A proline in a loop of the target, a YCII-related domain-containing protein from Chloroflexota, offers its ring to a nanobody, with charged and nonpolar helix residues completing much of the site. All structures and outcomes here are computed predictions for the interface, not measurements.

Target: MEFDRYFVVLLKKGPVWTPESSHELDTLQESHQAHIQKMADTGKMAIAGPLDAHTNPDLRGINIYYYDAFTSLEELKELVEQDPMIRIGRLTADYLTWYVPKGANFAR

Starting nanobody: QVQLVESGGGLVQAGGSLRLSCAASGYTLSIKAAGWYRQAPGKERELVAGISGSERDTYYADSVKGRFTISRDNAKNTVYLQMNSLKPEDTAVYYCAALLTGISSSTYWGQGTQVTVSS

In silico complex, binder last:
């Protein structure tokens, strides 16, 4: 069986996470959204979205990138970790390679 | 095996100062990012301050801005919380949370240090 590959960025709560609101955190949220949009605008991101986690409440989102859009995982990490939320530690990321059987799709 | 160890808590009069320290126990991996939380009796735990590895990206809760300063000493692999102009409302157990370089993306927590501010 042959597979397409994707990088998966699993976003989680980090050590500077809070459910509280503030002007500073709202500004940070806006910067985070702008960074995600910038990554999407490169054409290197396949899909991104927040999670509603039922068993591990630390999980916040999943962003999926085309594997061959990067020369290495390190290139992806360098770009992802420019996100202001990741820089401050409000979010943290796990990195995975996702193997998807060729011909699979999400169509219903 | 990885533990964060808080120190510097204690009893202090209102208007006084304390400095809390947070260091990783048992190895030399760097603190990548860290936060200080507090929990008072009957209240939920709240984030007080946060710092990145570069020291320039910081966060403060509105309730402590201008009074508390988070900092780090990369040579000692230690994060500090300088608490000035302490109020009785600052009484809580203070916890350090951190990401460490070279390990998983999991947050590590300390056991907490008590800060008591008397009127």
């Amino acid at each position: 069986m042959e597979f397409d590959r994707y990088f998966v960025v699993l976003l989680k709560k980090g050590p500077v996470w809070t459910p509280e609101s503030s002007h500073e955190l709202d500004t940070l949220q806006e910067s985070h959204q702008a960074h995600i949009q910038k990554m999407a605008d490169t054409g290197k991101m396949a899909i991104a979205g927040p999670l509603d986690a039922h068993t591990n409440p630390d999980l916040r989102g999943i962003n999926i990138y085309y594997y061959d859009a990067f020369t290495s995982l390190e290139e992806l990490k360098e770009l992802v970790e420019q996100d202001p939320m990741i820089r401050i530690g409000r979010l943290t990321a796990d990195y995975l390679t996702w193997y998807v059987p060729k011909g699979a799709n999400f169509a219903r | 095996q990885v533990q964060l160890v808080e120190s510097g808590g204690g009893l202090v009069q209102a208007g006084g100062s304390l400095r809390l320290s947070c260091a990783a126990s048992g190895y030399t991996l760097s603190i990548k990012a860290a936060g200080w939380y507090r929990q008072a009796p009957g209240k939920e735990r709240e984030l007080v301050a946060g710092i990145s590895g570069s020291e320039r990206d910081t966060y403060y809760a509105d309730s402590v801005k201008g009074r508390f300063t988070i900092s780090r000493d990369n040579a000692k692999n230690t994060v500090y919380l300088q608490m000035n102009s302490l109020k009785p409302e600052d009484t809580a157990v203070y916890y350090c949370a951190a990401l460490l370089t070279g390990i998983s993306s999991s947050t590590y927590w300390g056991q907490g240090t008590q800060v008591t501010v008397s009127s």

Numbering is sequential along each chain, with no antibody scheme. Nanobody Tyr37, Ala97, Leu99 and Thr107 gather around that proline, target Pro15. Nanobody Lys32, Asp57 and Lys65 form salt bridges with target Glu81, Arg87 and Glu24, respectively. Every replacement is in the nanobody, and each mutant is compared with the baseline, the best design so far.

## Mutant 1

What do Gly50Tyr, Ile51Val and Ala98Lys do together?

Predicted binding is weaker. Positions 50 and 51 originally graze target Val16 and Ile88, and position 98 grazes target Pro15. The mutant cannot be placed reliably. Tyrosine may be too bulky for the glycine's space, but no replacement is isolated.

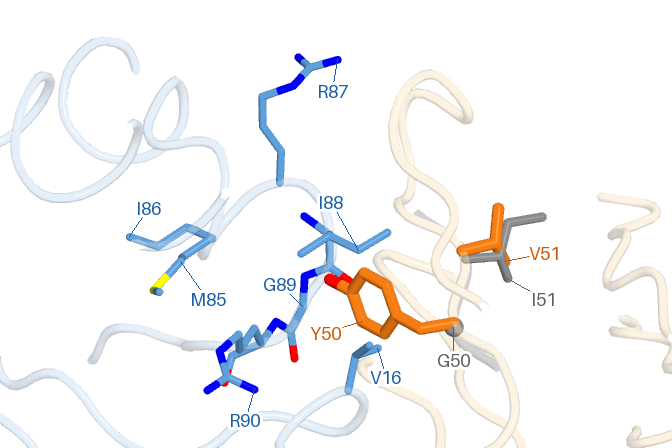
Gly50Tyr and Ile51Val overlaid on the baseline pose near target Val16 and Ile88, with old side chains gray, new ones orange and target residues blue. Only one of the repeated predictions is pictured each time, with dashes for its possible hydrogen bonds; the text goes by what most predictions agree on, which may be fewer bonds.

## Mutant 2

How does the combination of Lys32Leu, Ser54Phe and Tyr59Arg fare?

The modelled interaction gets weaker, and its geometry is uncertain. Leucine cannot reproduce Lys32's salt bridge to target Glu81, and arginine removes the ring resting on target Leu25. Either loss could matter, while Ser54 has no stable contact to lose.

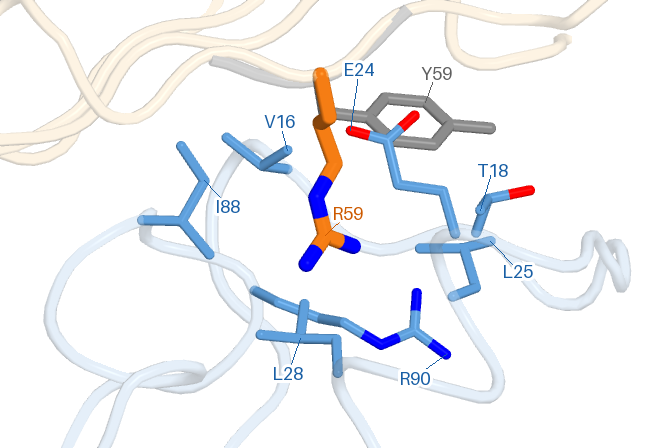
Tyr59Arg overlaid on the baseline pose near target Glu24 and Leu25.

## Mutant 3

What follows from Asp57Pro alone?

The predicted effect is negative. Asp57 in CDR2 pairs with target Arg87, whereas the mutant has no dependable arrangement. Proline removes the charge and restricts the backbone, and either may be responsible.

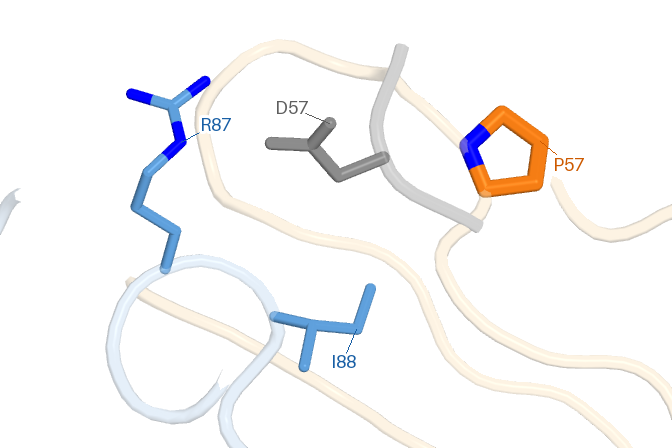
Asp57Pro overlaid on the baseline pose near target Arg87 and Ile88.

## Mutant 4

What happens with Ser52Gly?

Predicted binding is much stronger, and this mutant becomes the baseline. Serine sits against target Ile88, while glycine only brushes target Arg87 and Ile88. Less contact does not itself explain the gain. Glycine's small size or backbone freedom may let CDR2 settle more comfortably.

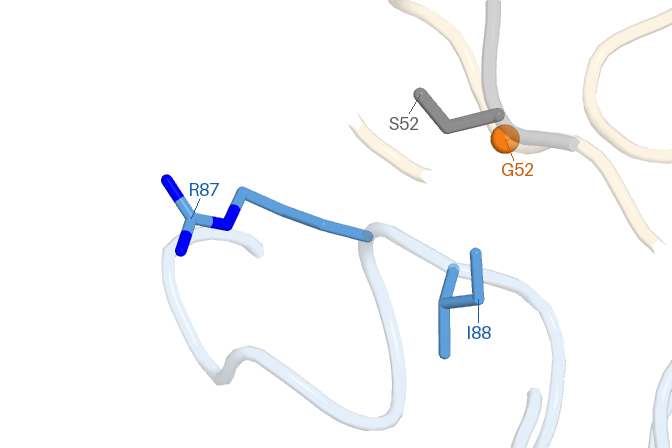
Ser52Gly beside target Arg87 and Ile88.

## Mutant 5

How do Gly35Arg, Gly50Ser and Tyr59Phe affect the complex?

This is expected to be a much weaker binder, with no trustworthy placement. In the baseline, both glycines lie near target Val16, and Tyr59 rests on target Glu24 and Leu25. Phenylalanine keeps the ring, so crowding at the glycines is a plausible but unproven cause.

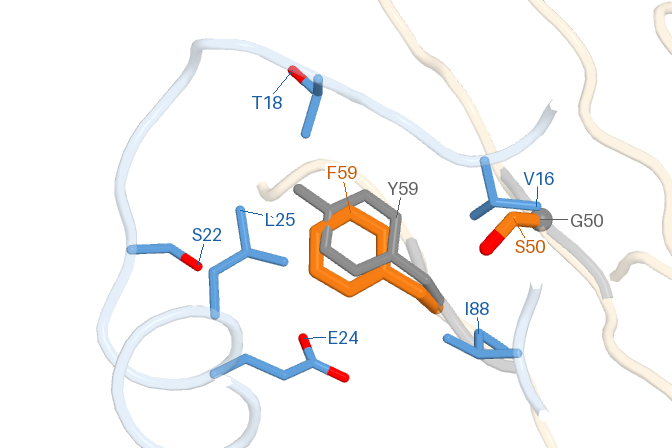
Tyr59Phe and Gly50Ser overlaid on the baseline pose near target Val16, Glu24 and Leu25.

## Mutant 6

What comes of Leu29Tyr, Glu55Ala and Thr107Val?

Predicted binding is essentially unchanged, so the baseline stays. Positions 29 and 55 make no lasting contact before or after. Val107 keeps threonine's contact with target Pro15 and adds target Gly14, without a net benefit in this combination.

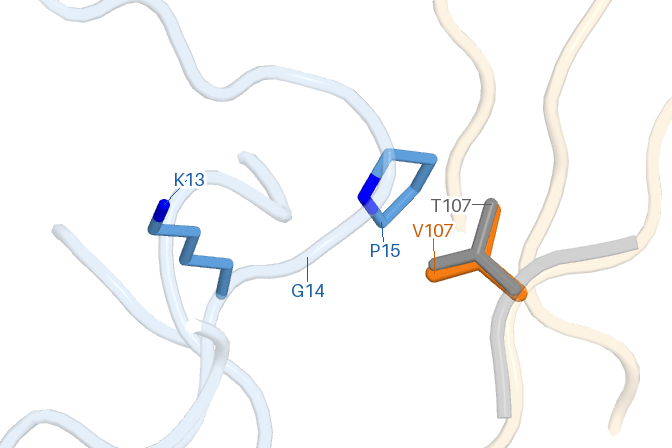
Thr107Val beside target Gly14 and Pro15.

## Mutant 7

What is the effect of Ala33Leu, Ser105Val and Ser106Arg?

The set is computed to be strongly unfavorable, and no clear binding mode emerges. Ala33 lies close to target Pro15, Ile88 and Gly89, where leucine may not fit. Valine lacks the hydroxyl with which Ser105 hydrogen-bonds to target Lys12 and Asp94. Ser106 has no regular partner.

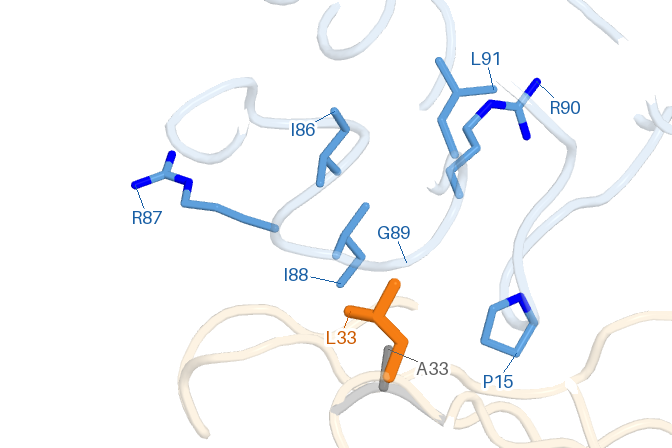
Ala33Leu overlaid on the baseline pose near target Pro15, Ile88 and Gly89.

## Mutant 8

Where do Gly35Lys, Thr58Glu and Leu99Ile lead?

The modelled interaction gets much weaker, leaving the new contacts unresolved. Lysine puts a long, charged chain near target Pro15 and Val16, perhaps crowding them. Glutamate could repel target Glu24, which Thr58 skims, and isoleucine reshapes Leu99's contact with target Pro15 and Thr92.

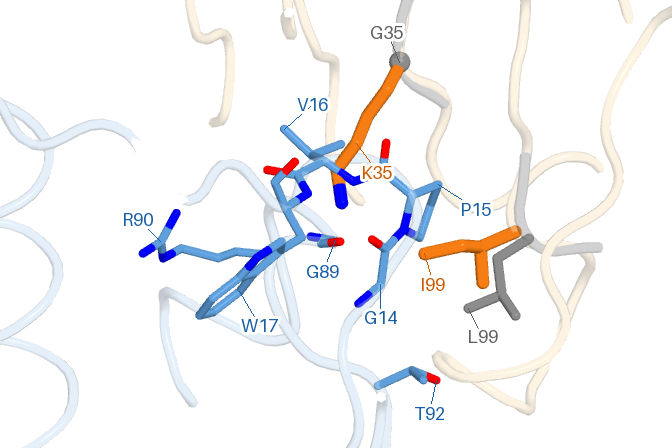
Leu99Ile and Gly35Lys overlaid on the baseline pose near target Pro15, Val16 and Thr92.

## Mutant 9

What does Ser104Gly do in CDR3?

The predicted effect is neutral, and the baseline stands. Neither residue touches the target consistently, so the hydroxyl appears dispensable.

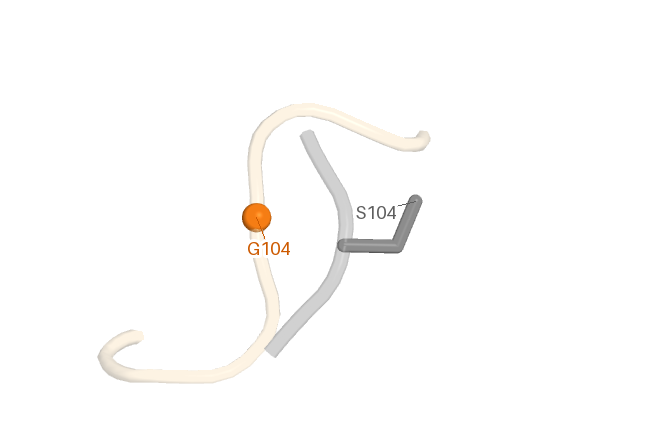
Ser104Gly, with no target residue close enough to be drawn.

## Mutant 10

How do Ala34Val, Tyr59His and Ser105Asn play out?

Predicted binding is weaker. Val34 stays near target Val16 but loses alanine's light touch on target Pro15. His59 keeps target Leu25 but lets go of target Glu24. Asn105 trades serine's side-chain hydrogen bonds for a backbone bond to target Lys12, a bond to the target Ala93 backbone and packing on target Thr92 and Asp94. These additions apparently fail to offset the losses.

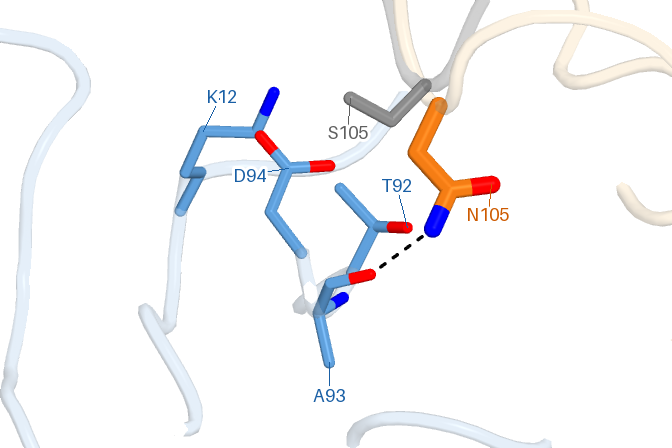
Ser105Asn beside target Lys12, Thr92, Ala93 and Asp94.

## Mutant 11

What results from Gly50Ile, Gly52Trp and Thr107Asp?

A much weaker binder is expected, and its position is uncertain. Large side chains replace glycines lying close to target Ile88, while a charge replaces the threonine against target Pro15. Both crowding and burial of that charge could be costly.

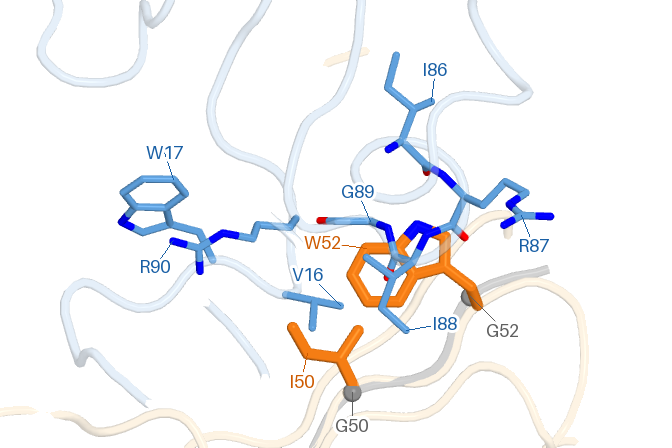
Gly52Trp and Gly50Ile overlaid on the baseline pose near target Val16, Arg87 and Ile88.

## Mutant 12

What do Ala33Thr, Leu99Asn and Thr107Val achieve as a set?

The modelled interaction gets stronger, and all three enter the baseline. Thr33 presses on target Ile88 and Gly89, which alanine only grazes. Asn99 retains leucine's contacts with target Pro15 and Thr92, and Val107 again adds target Gly14.

Elsewhere, nanobody Ser105 gains backbone hydrogen bonds to target Thr92 and Asp94 and contact with target Ala93, while nanobody Asp57 leaves target Ile88. Modest extra filling at position 33 may help, but the credit cannot be divided.

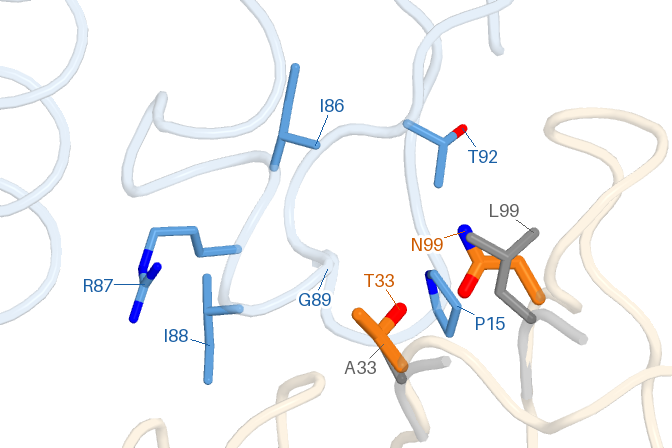
Ala33Thr and Leu99Asn near target Pro15, Ile88, Gly89 and Thr92.

## Mutant 13

How does the design respond to Gly35Ile, Asp57Glu and Ser105Lys?

The predicted effect is strongly negative, with no reliable model of the complex. Isoleucine adds bulk near target Pro15 and Val16, and lysine replaces a small hydrogen-bonding residue beside target Lys12, risking repulsion. Glutamate at least preserves the charge facing target Arg87.

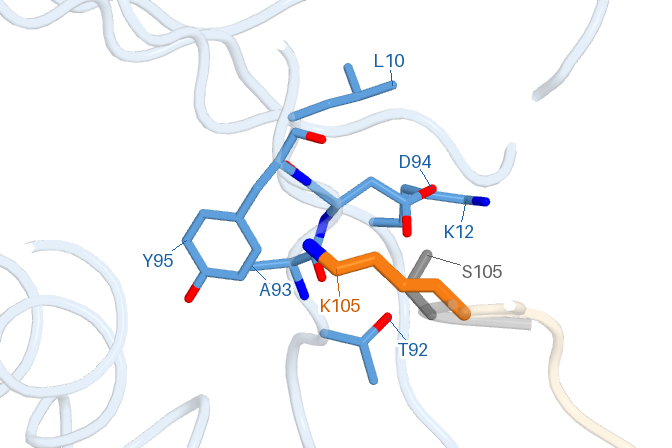
Ser105Lys overlaid on the baseline pose near target Lys12, Thr92 and Asp94.

## Mutant 14

What about Asp57Glu with Ser105Gly and Val107Ile?

Predicted binding holds about level, and the baseline is kept. Glu57 maintains the salt bridge and also leans on target Arg87, suggesting it is not the main problem in the previous mutant. Gly105 loses serine's hydroxyl but hydrogen-bonds through its backbone to target Ala93 and Asp94. Ile107 covers target Gly14 and Pro15 as valine does.

Nanobody Tyr59 also reaches target Thr18, and nanobody Asn99 switches from packing to hydrogen bonding with target Thr92. Gains and losses may cancel.

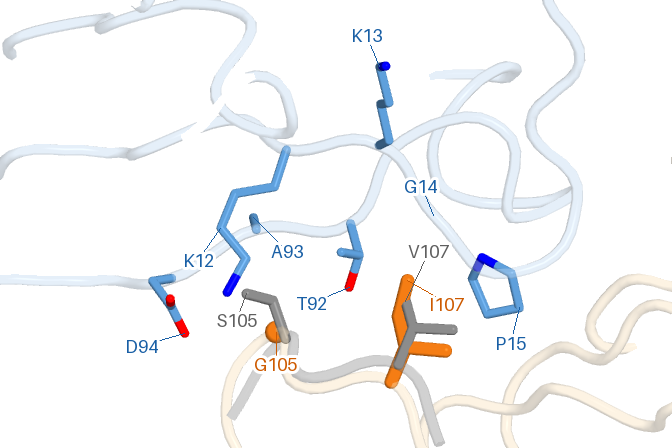
Ser105Gly and Val107Ile near target Gly14, Pro15, Ala93 and Asp94.

## Mutant 15

What does Ser104Gly do on the present baseline?

The modelled interaction hardly changes, and the replacement is not kept. Serine and glycine now both skim target Asp94, a contact that seems too slight to matter.

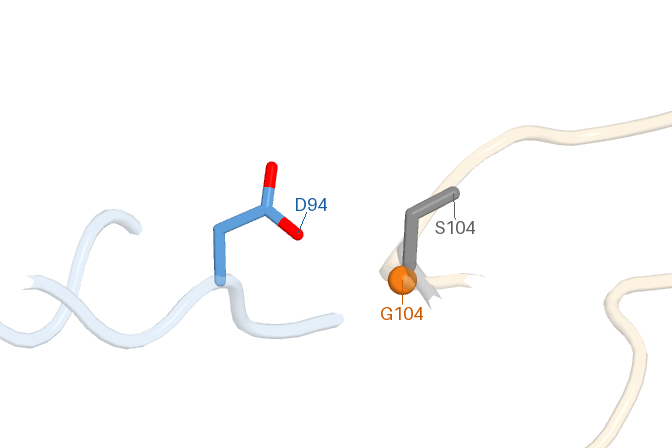
Ser104Gly near target Asp94.

## Mutant 16

What is the consequence of Thr33Glu?

It is computed to be very unfavorable. Threonine fits against target Ile88 and Gly89, but the glutamate mutant cannot be positioned with confidence. This snug, largely nonpolar spot probably suits neither its length nor its charge.

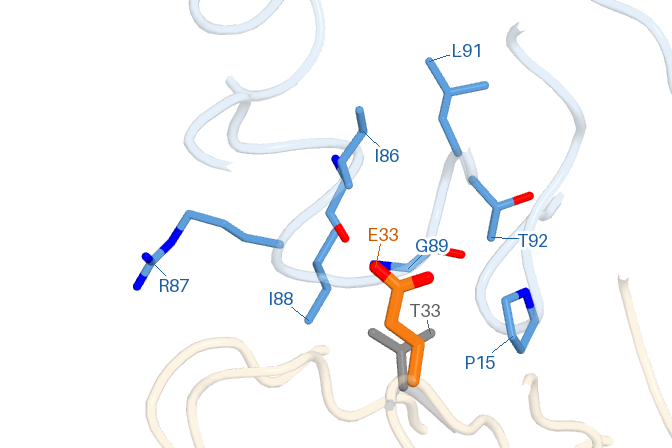
Thr33Glu overlaid on the baseline pose near target Ile88 and Gly89.

## Mutant 17

How do Gly53Val, Ser54Thr and Thr101Tyr perform?

Predicted binding is stronger, and the set joins the baseline. Where Gly53 only brushes target Arg87, Val53 packs against it and forms a backbone-to-backbone hydrogen bond. Thr54 newly grazes the same arginine, while position 101 still has no consistent contact. Valine is the likeliest contributor, though it is not tested alone.

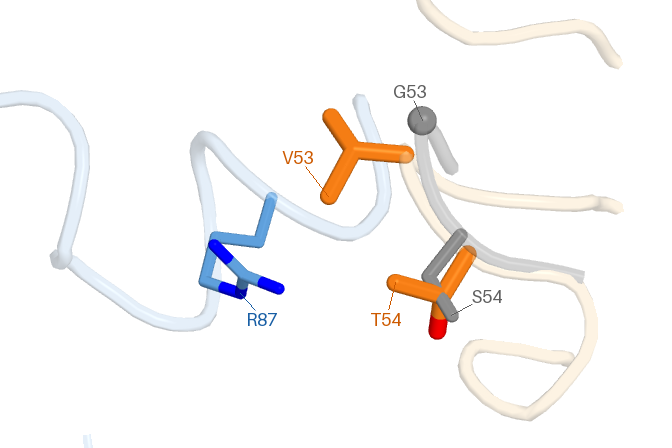
Gly53Val and Ser54Thr beside target Arg87.

## Mutant 18

What does Thr54Gln change?

The predicted effect is negligible, so Thr54 remains. Both residues make only glancing contact with target Arg87, and the longer amide finds no new partner.

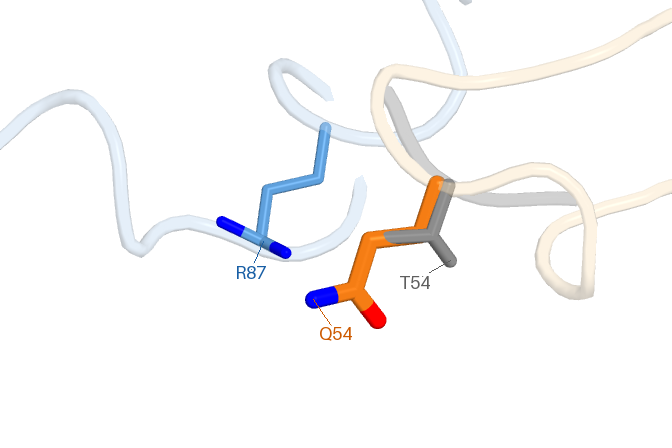
Thr54Gln near target Arg87.

## What the predictions favor

The best design is mutant 17, which carries Ala33Thr, Ser52Gly, Gly53Val, Ser54Thr, Leu99Asn, Thr101Tyr and Thr107Val. It has a confidently modelled interface and is expected to bind much more strongly than the starting nanobody.

Final nanobody: QVQLVESGGGLVQAGGSLRLSCAASGYTLSIKTAGWYRQAPGKERELVAGIGVTERDTYYADSVKGRFTISRDNAKNTVYLQMNSLKPEDTAVYYCAANLYGISSSVYWGQGTQVTVSS

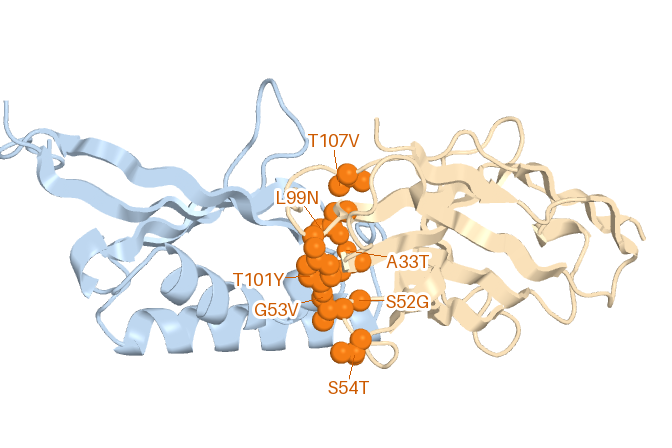
The final complex, with the target pale blue, the nanobody pale orange and side chains that differ from the start as orange spheres.

The predictions favor uncharged side chains around target Pro15, supplied by nanobody Tyr37, Ala97, Asn99 and Val107. Tyr37 also hydrogen-bonds to the target backbone at Pro15 and Trp17, and nanobody Leu47 covers target Val16 and Thr18. Around target Arg87, Ile88 and Gly89, the favored nanobody residues are a compact threonine at 33, glycine at 52, valine at 53 and an acid at 57.

The best design also keeps nanobody Lys32 and Lys65 opposite target Glu81 and Glu24, Tyr59 against target Leu25, and a small residue at 105 whose backbone can hydrogen-bond to the target's strands. Nanobody positions 54 and 104 tolerate the single replacements tried.

The clearest things to avoid in the nanobody are glutamate at 33 and proline at 57. Enlarging Gly35 or Gly50, or putting bulk at 52 or 105, also accompanies weaker predicted binding, although always alongside other replacements.